Mutating a nanobody against a Burkholderiaceae carboxypeptidase regulatory-like domain

The surface covered by the nanobody consisted mainly of β-strands, together with a short loop and part of a helix. It combined exposed aromatic rings with several arginines. The target was a carboxypeptidase regulatory-like domain-containing protein from Burkholderiaceae, and the sequence used may represent just one domain. All structures and effects on binding described here were computed, not measured.

Target sequence: MRLKTVRYSTATALVATLVLTVSGHAFAQSPGLPPVETQGDISFVSGGIGHDEAEALRHDESQWPLSMGFFGPTADYLADVHVRIADSKGNEVMHADSRGPYMLVKLPPGSYTVYARYRTDEQHRAVNVAGNGHERVSFRFNVQ

Starting nanobody sequence: EVQLVESGGGLVQAGGSLRLSCVASGIDIEDDAMAWYRQPPGNERDWVATIVDDKIYYADSVKGRFTVSRDNAKNTLYLQMNSLEPEDTATYYCWDIWRRIWGQGTLVTVSS

Folding the sequences together gives this model.
């Protein structure tokens, strides 16, 4: 299954996704956003257990090329999901544990495979990161 | 303003069918994980079904009788309910899981 591209996105995402090579680690962010972490060229943030944190993540979502959501069998919210992202050559570019039901990732344009494991349930999704796009991937894990 | 609006509820005889609609405005639900819940009179909300990506999951009590679908062009989530039983009487809510937004609900009453 292919990740759907954002069909109704206006060119406004082009401005929000501009990477400034001389800037520091983060652009302006909502109050209550969890700390942004980095691994090589990849920046990510995860959280959403609390209301303010979830709202900050949702508010900033469109500024991140990739967002992921982690849900249980009855649409409950999960944390401690083991995430790996591999590039088109199969090289791992990021691996991190989620700190809540959401994870936002900034990564260069390209094709990637996301591996997400909750307890014994591991799934994967192909994602295509466009230079000015936003992709959303939801995972439902069928374990207690 | 962002909102989800359910419609299509009403009074129906046991064995009958209804189709519920959940129309979203102010957001695009195409890529959102979504769910249907119901609240029987005097009871807590019970999970009915979830749609994540292209996969749909049902509670055992409705499996084989209810069908979820999504029409992205209309920004609408549907719940087709067949072979209705009096125990299906409830207020039905759609829920955008990703955004944590509930609709206002639509009442379904199944008479014997």

Residues were numbered sequentially along each chain, without an antibody numbering scheme. In the starting model, the nanobody's CDR3 loop lay against target Phe71, Tyr77 and Tyr102 and reached the helix at Glu61. CDR1 met target Phe71 and Arg136, while CDR2 met Arg125, Ser138 and Arg140. Framework residues Tyr37 and Trp47 contacted Thr74 in the target's loop. All mutations were made in the nanobody, and each variant was compared with the best design up to that point, called the reference.

The Y57W mutation in CDR2 increased predicted affinity. Tyr57 had packed against target Arg140, and tryptophan did the same, although nanobody Val52 lost its contact with that arginine. The larger indole ring probably offered a better surface for the arginine's long side chain and flat, charged tip. This variant became the reference.

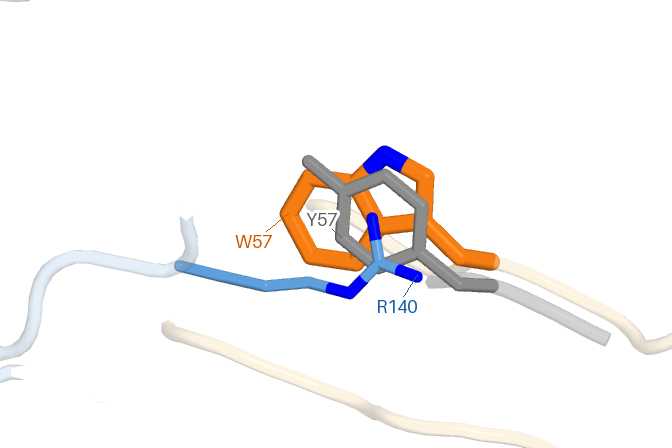
Y57W beside target Arg140, with the old side chain in gray, the new one in orange and target residues in blue. The close-ups each come from a single predicted structure, whose polar contacts are dashed; the text goes by what most predictions agree on, which may be fewer bonds.

A variant combining D53G in CDR2 with I97V in CDR3 ranked worse. Asp53 had formed a salt bridge with target Arg125. Ile97 had packed against target Phe71, Ala75 and Tyr77, with a backbone hydrogen bond to Tyr77. The mutations removed a charge and shortened a hydrophobic side chain, but the variant could not be placed reliably on the target, and their effects could not be separated. Neither was retained.

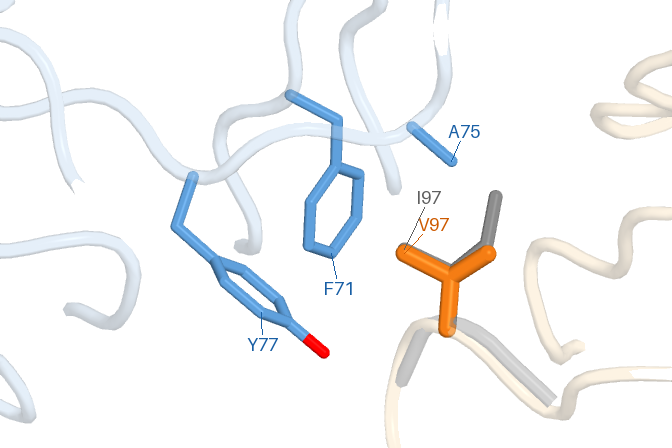
I97V with target Phe71, Ala75 and Tyr77.

With D28T in CDR1, predicted affinity was essentially unchanged. Neither aspartate nor threonine made a persistent contact with the target, which probably explained why the loss of charge mattered so little. Asp28 was kept.

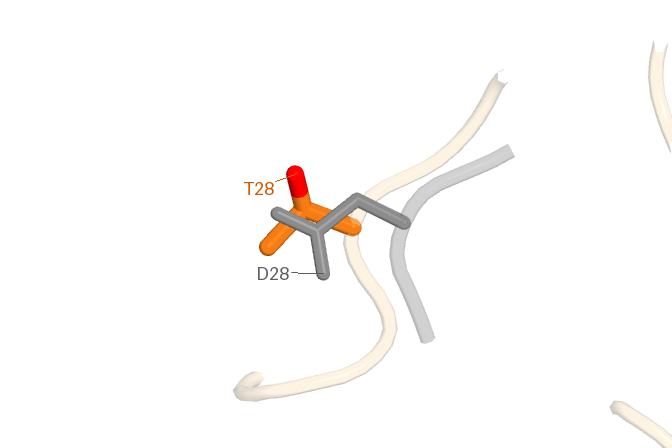
D28T, with no target residue near enough to be shown.

The A35G variant, also in CDR1, ranked about level with the reference. Ala35 had only grazed target Ala75, and glycine made no consistent contact. The methyl group apparently contributed little, and the reference stayed as it was.

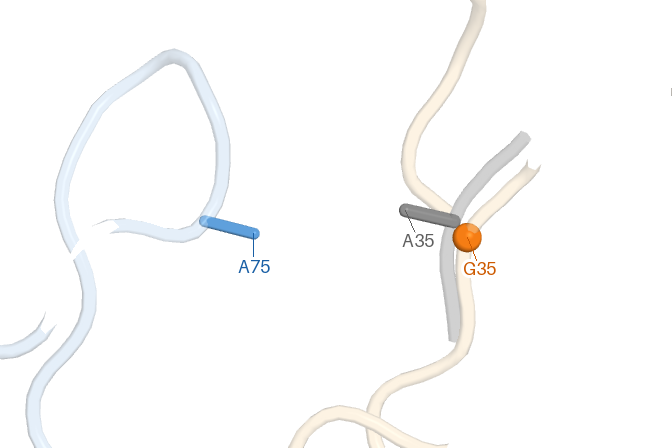
A35G near target Ala75.

Introducing V52I into CDR2 produced a large increase in predicted affinity. Val52 had rested against target Ser138, whereas isoleucine reached both Ser138 and Arg140. Its extra carbon probably improved the fit against the strand while preserving the branched, hydrophobic character of valine. The Arg140 contact did not persist in later models, so it may not have been the whole explanation. Ile52 was carried forward.

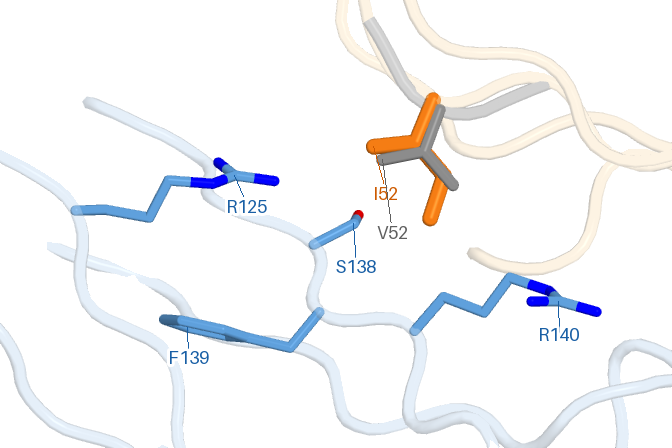
V52I among target Arg125, Ser138, Phe139 and Arg140.

Together, E30S in CDR1 and R100G in CDR3 gave a variant that ranked better. Position 30 had no lasting contact with the target before or after. Arg100 had packed against target Tyr77 and Tyr102 and made hydrogen bonds to Tyr102 and the Gly48 backbone. Glycine gave these up and only brushed target Arg58 and Tyr77, but nanobody Trp98 and Arg99 gained backbone hydrogen bonds to Arg58.

Arg100 had been close to the like-charged Arg58 in the starting model, so removing its side chain may have let CDR3 settle against the helix. Neither mutation was tested alone, however, and both entered the new reference.

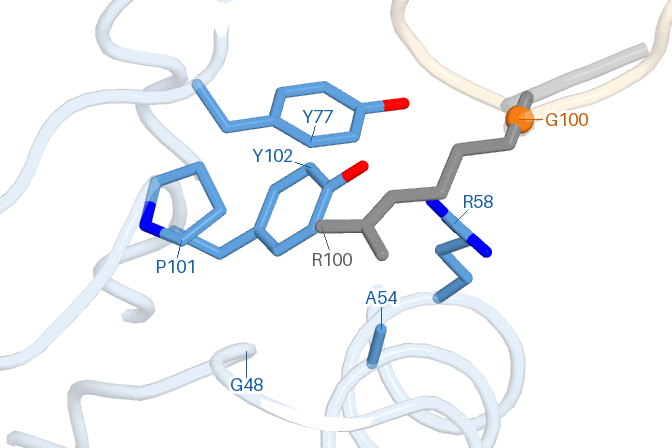
R100G with nearby target residues, including Gly48, Arg58, Tyr77 and Tyr102.

Predicted affinity decreased with D32R in CDR1. Asp32 had formed a salt bridge with target Arg136, and the mutation put two positive charges side by side instead. Nanobody Ala33 also lost its packing against target Phe71, while nanobody Arg99 was no longer close to Arg136. Repulsion at position 32 was a plausible cause of the decrease, and the aspartate was retained.

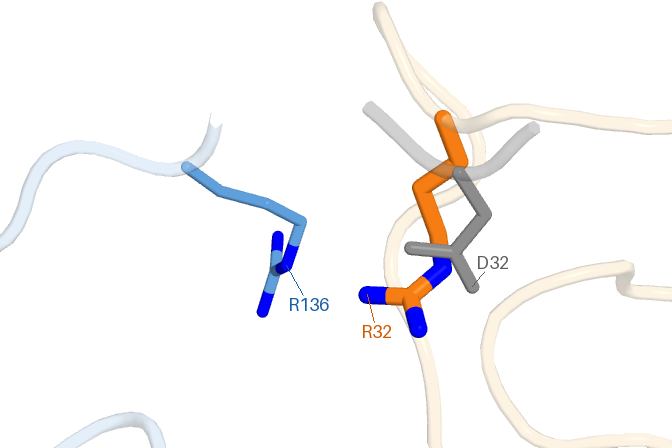
D32R beside target Arg136.

The CDR2 double mutant T50R/I52R ranked far worse. Thr50 had made only glancing contact with target Ala75 and Arg140, and Ile52 had packed against Ser138. No reliable binding arrangement emerged for the variant. Two long, positive side chains near target Arg140 could have caused both crowding and repulsion, though the share of each mutation was unknown. Both were discarded.

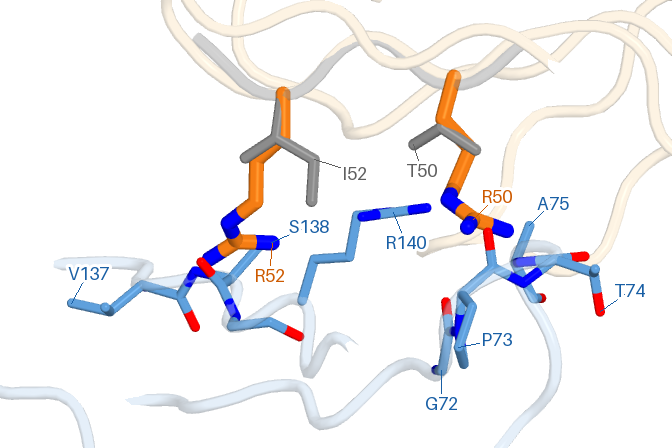
T50R and I52R superimposed on the reference pose, near target residues including Ala75, Ser138 and Arg140.

W98D in CDR3 caused a large decrease in predicted affinity. Trp98 had packed against target Glu61, Ser67, Met68, Gly69, Phe71, Tyr102 and Arg136. It had also hydrogen bonded to Glu61 and made backbone hydrogen bonds to Arg58 and Tyr102. With aspartate, the model gave no dependable placement of the nanobody. A small carboxylate presumably could not fill this broad site and would have brought a like charge near Glu61. Trp98 stayed.

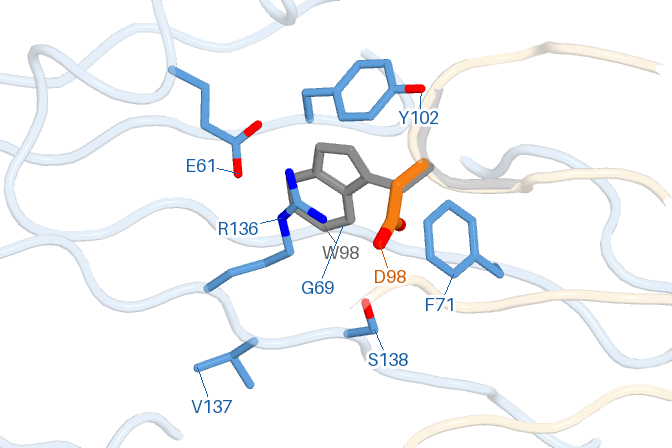
W98D superimposed on the reference pose, with target residues including Glu61, Phe71, Tyr102 and Arg136.

The variant carrying A33P in CDR1 ranked better. Alanine had packed against target Phe71, and proline kept that contact while also reaching Ser138. Its compact ring seemed to suit the space between these residues and may also have stiffened the loop. This variant became the reference.

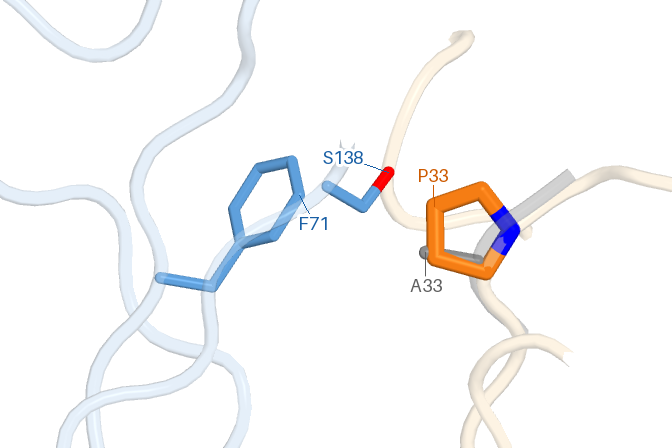
A33P with target Phe71 and Ser138.

Pairing D31T in CDR1 with W98Y in CDR3 decreased predicted affinity. Position 31 lost only a marginal contact with target Arg136. Tyr98 preserved much of the tryptophan's packing and the hydrogen bonds to target Glu61 and Tyr102, but it no longer covered Ser67 and Met68 or made the backbone hydrogen bond to Arg58. The smaller ring was the likelier cause, although it was not tested alone. Neither mutation was kept.

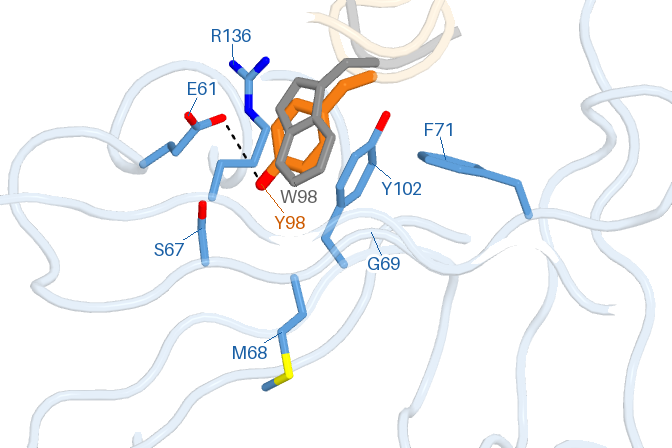
W98Y among target Glu61, Ser67, Met68, Gly69, Phe71, Tyr102 and Arg136.

With W95Y and I97Q together in CDR3, the design ranked far worse. Tyr95 made a hydrogen bond to target Tyr77 in place of the tryptophan's packing. Gln97 kept the contact with target Phe71 and the backbone hydrogen bond to Tyr77 but lost Ala75, and nanobody Pro33 lost its packing against target Ser138. The result suggested that more polar groups were a poor exchange for hydrophobic surface on this patch, without showing which position mattered more. The reference was unchanged.

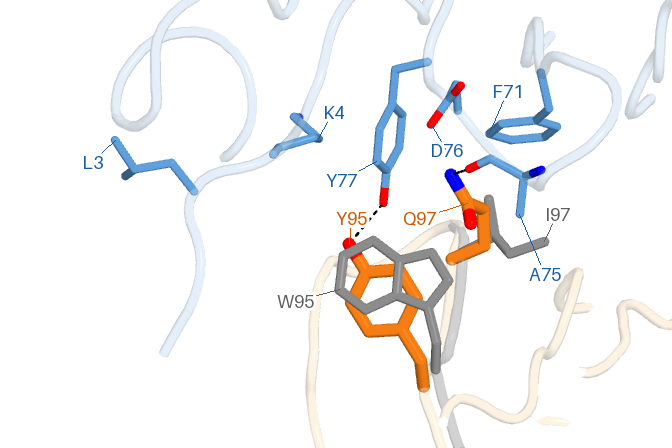
W95Y and I97Q near target residues including Phe71, Ala75 and Tyr77.

D32W in CDR1 left predicted affinity about the same. Tryptophan packed against target Arg136, replacing the salt bridge. Nanobody Trp98 gained contact with target Ser138 but lost its hydrogen bond to Glu61, Pro33 lost contact with target Phe71, and Arg99 was no longer near Arg136. These gains and losses may have balanced. The salt bridge thus appeared replaceable, but with no clear advantage to tryptophan, Asp32 remained.

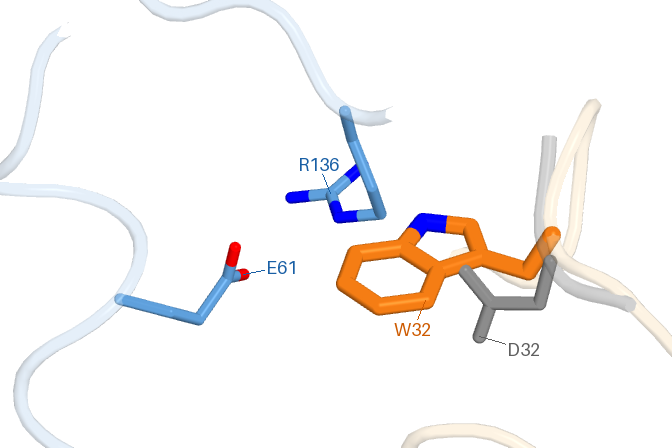
D32W with target Glu61 and Arg136.

Predicted affinity decreased sharply when T50W in CDR2 was combined with I97V in CDR3. Where threonine had scarcely reached the target, Trp50 packed against Phe71, Ala75 and Arg140 and hydrogen bonded to the Pro73 backbone. Val97 kept the contacts of isoleucine, while nanobody Pro33 lost its packing against target Ser138. The contacts did not readily explain so large a decrease. Strain from the bulky ring and looser packing by valine were both possible, and the pair was dropped.

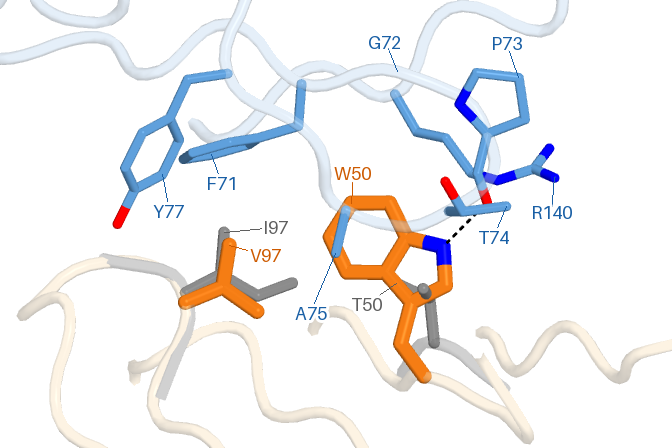
T50W and I97V with target residues including Phe71, Pro73, Ala75, Tyr77 and Arg140.

The D31E mutation in CDR1 made no appreciable difference to the ranking. Glutamate, like aspartate, lay at the fringe of the interface and only skimmed target Arg136. The longer side chain gained no new interaction, and Asp31 was kept.

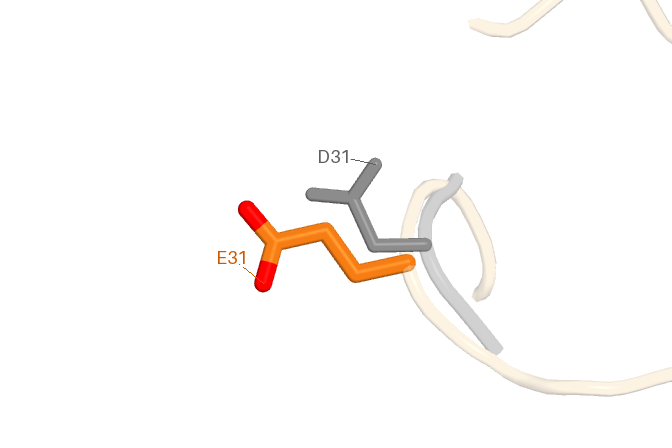
D31E, with no target residue close enough to appear.

The best design overall carried E30S, A33P, V52I, Y57W and R100G. It ranked far better than the starting nanobody, and its interface was predicted with confidence.

Final nanobody sequence: EVQLVESGGGLVQAGGSLRLSCVASGIDISDDPMAWYRQPPGNERDWVATIIDDKIWYADSVKGRFTVSRDNAKNTLYLQMNSLEPEDTATYYCWDIWRGIWGQGTLVTVSS

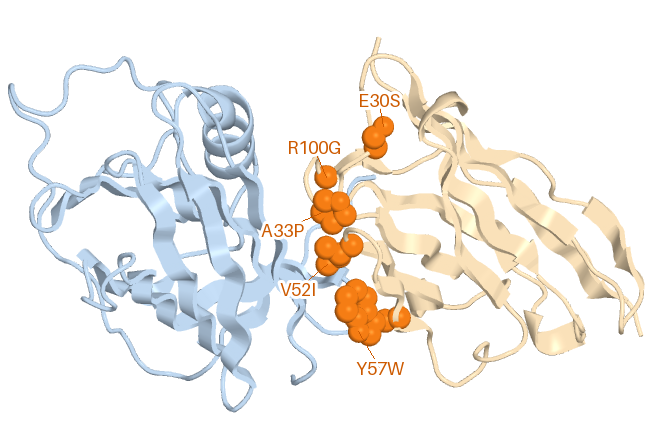
The final complex, with the target in pale blue, the nanobody in pale orange and the side chains that differ from the start as orange spheres.

For this target, the predictions favored a hydrophobic CDR3 built around Trp98, which spanned the site lined by target Glu61, Phe71, Tyr102 and Arg136. Trp95 and Ile97 covered the neighboring patch of target Phe71, Ala75 and Tyr77. Around this core, the preferred side chains were proline at 33 against target Phe71 and Ser138, isoleucine at 52 against Ser138, and tryptophan at 57 against Arg140. Glycine at 100, tested only with Ser30, accompanied backbone hydrogen bonding from CDR3 to target Arg58.

Target Arg136 accepted either aspartate or tryptophan at position 32, and Asp53 remained paired with target Arg125. The framework contacts of Tyr37 and Trp47 with target Thr74 were also present in the final design, but were never varied. The predictions disfavored added positive charge near target Arg136 and Arg140, as well as variants with smaller or more polar residues at 95, 97 and 98. Both variants with a bulky residue at 50 also ranked far worse, though each carried a second mutation.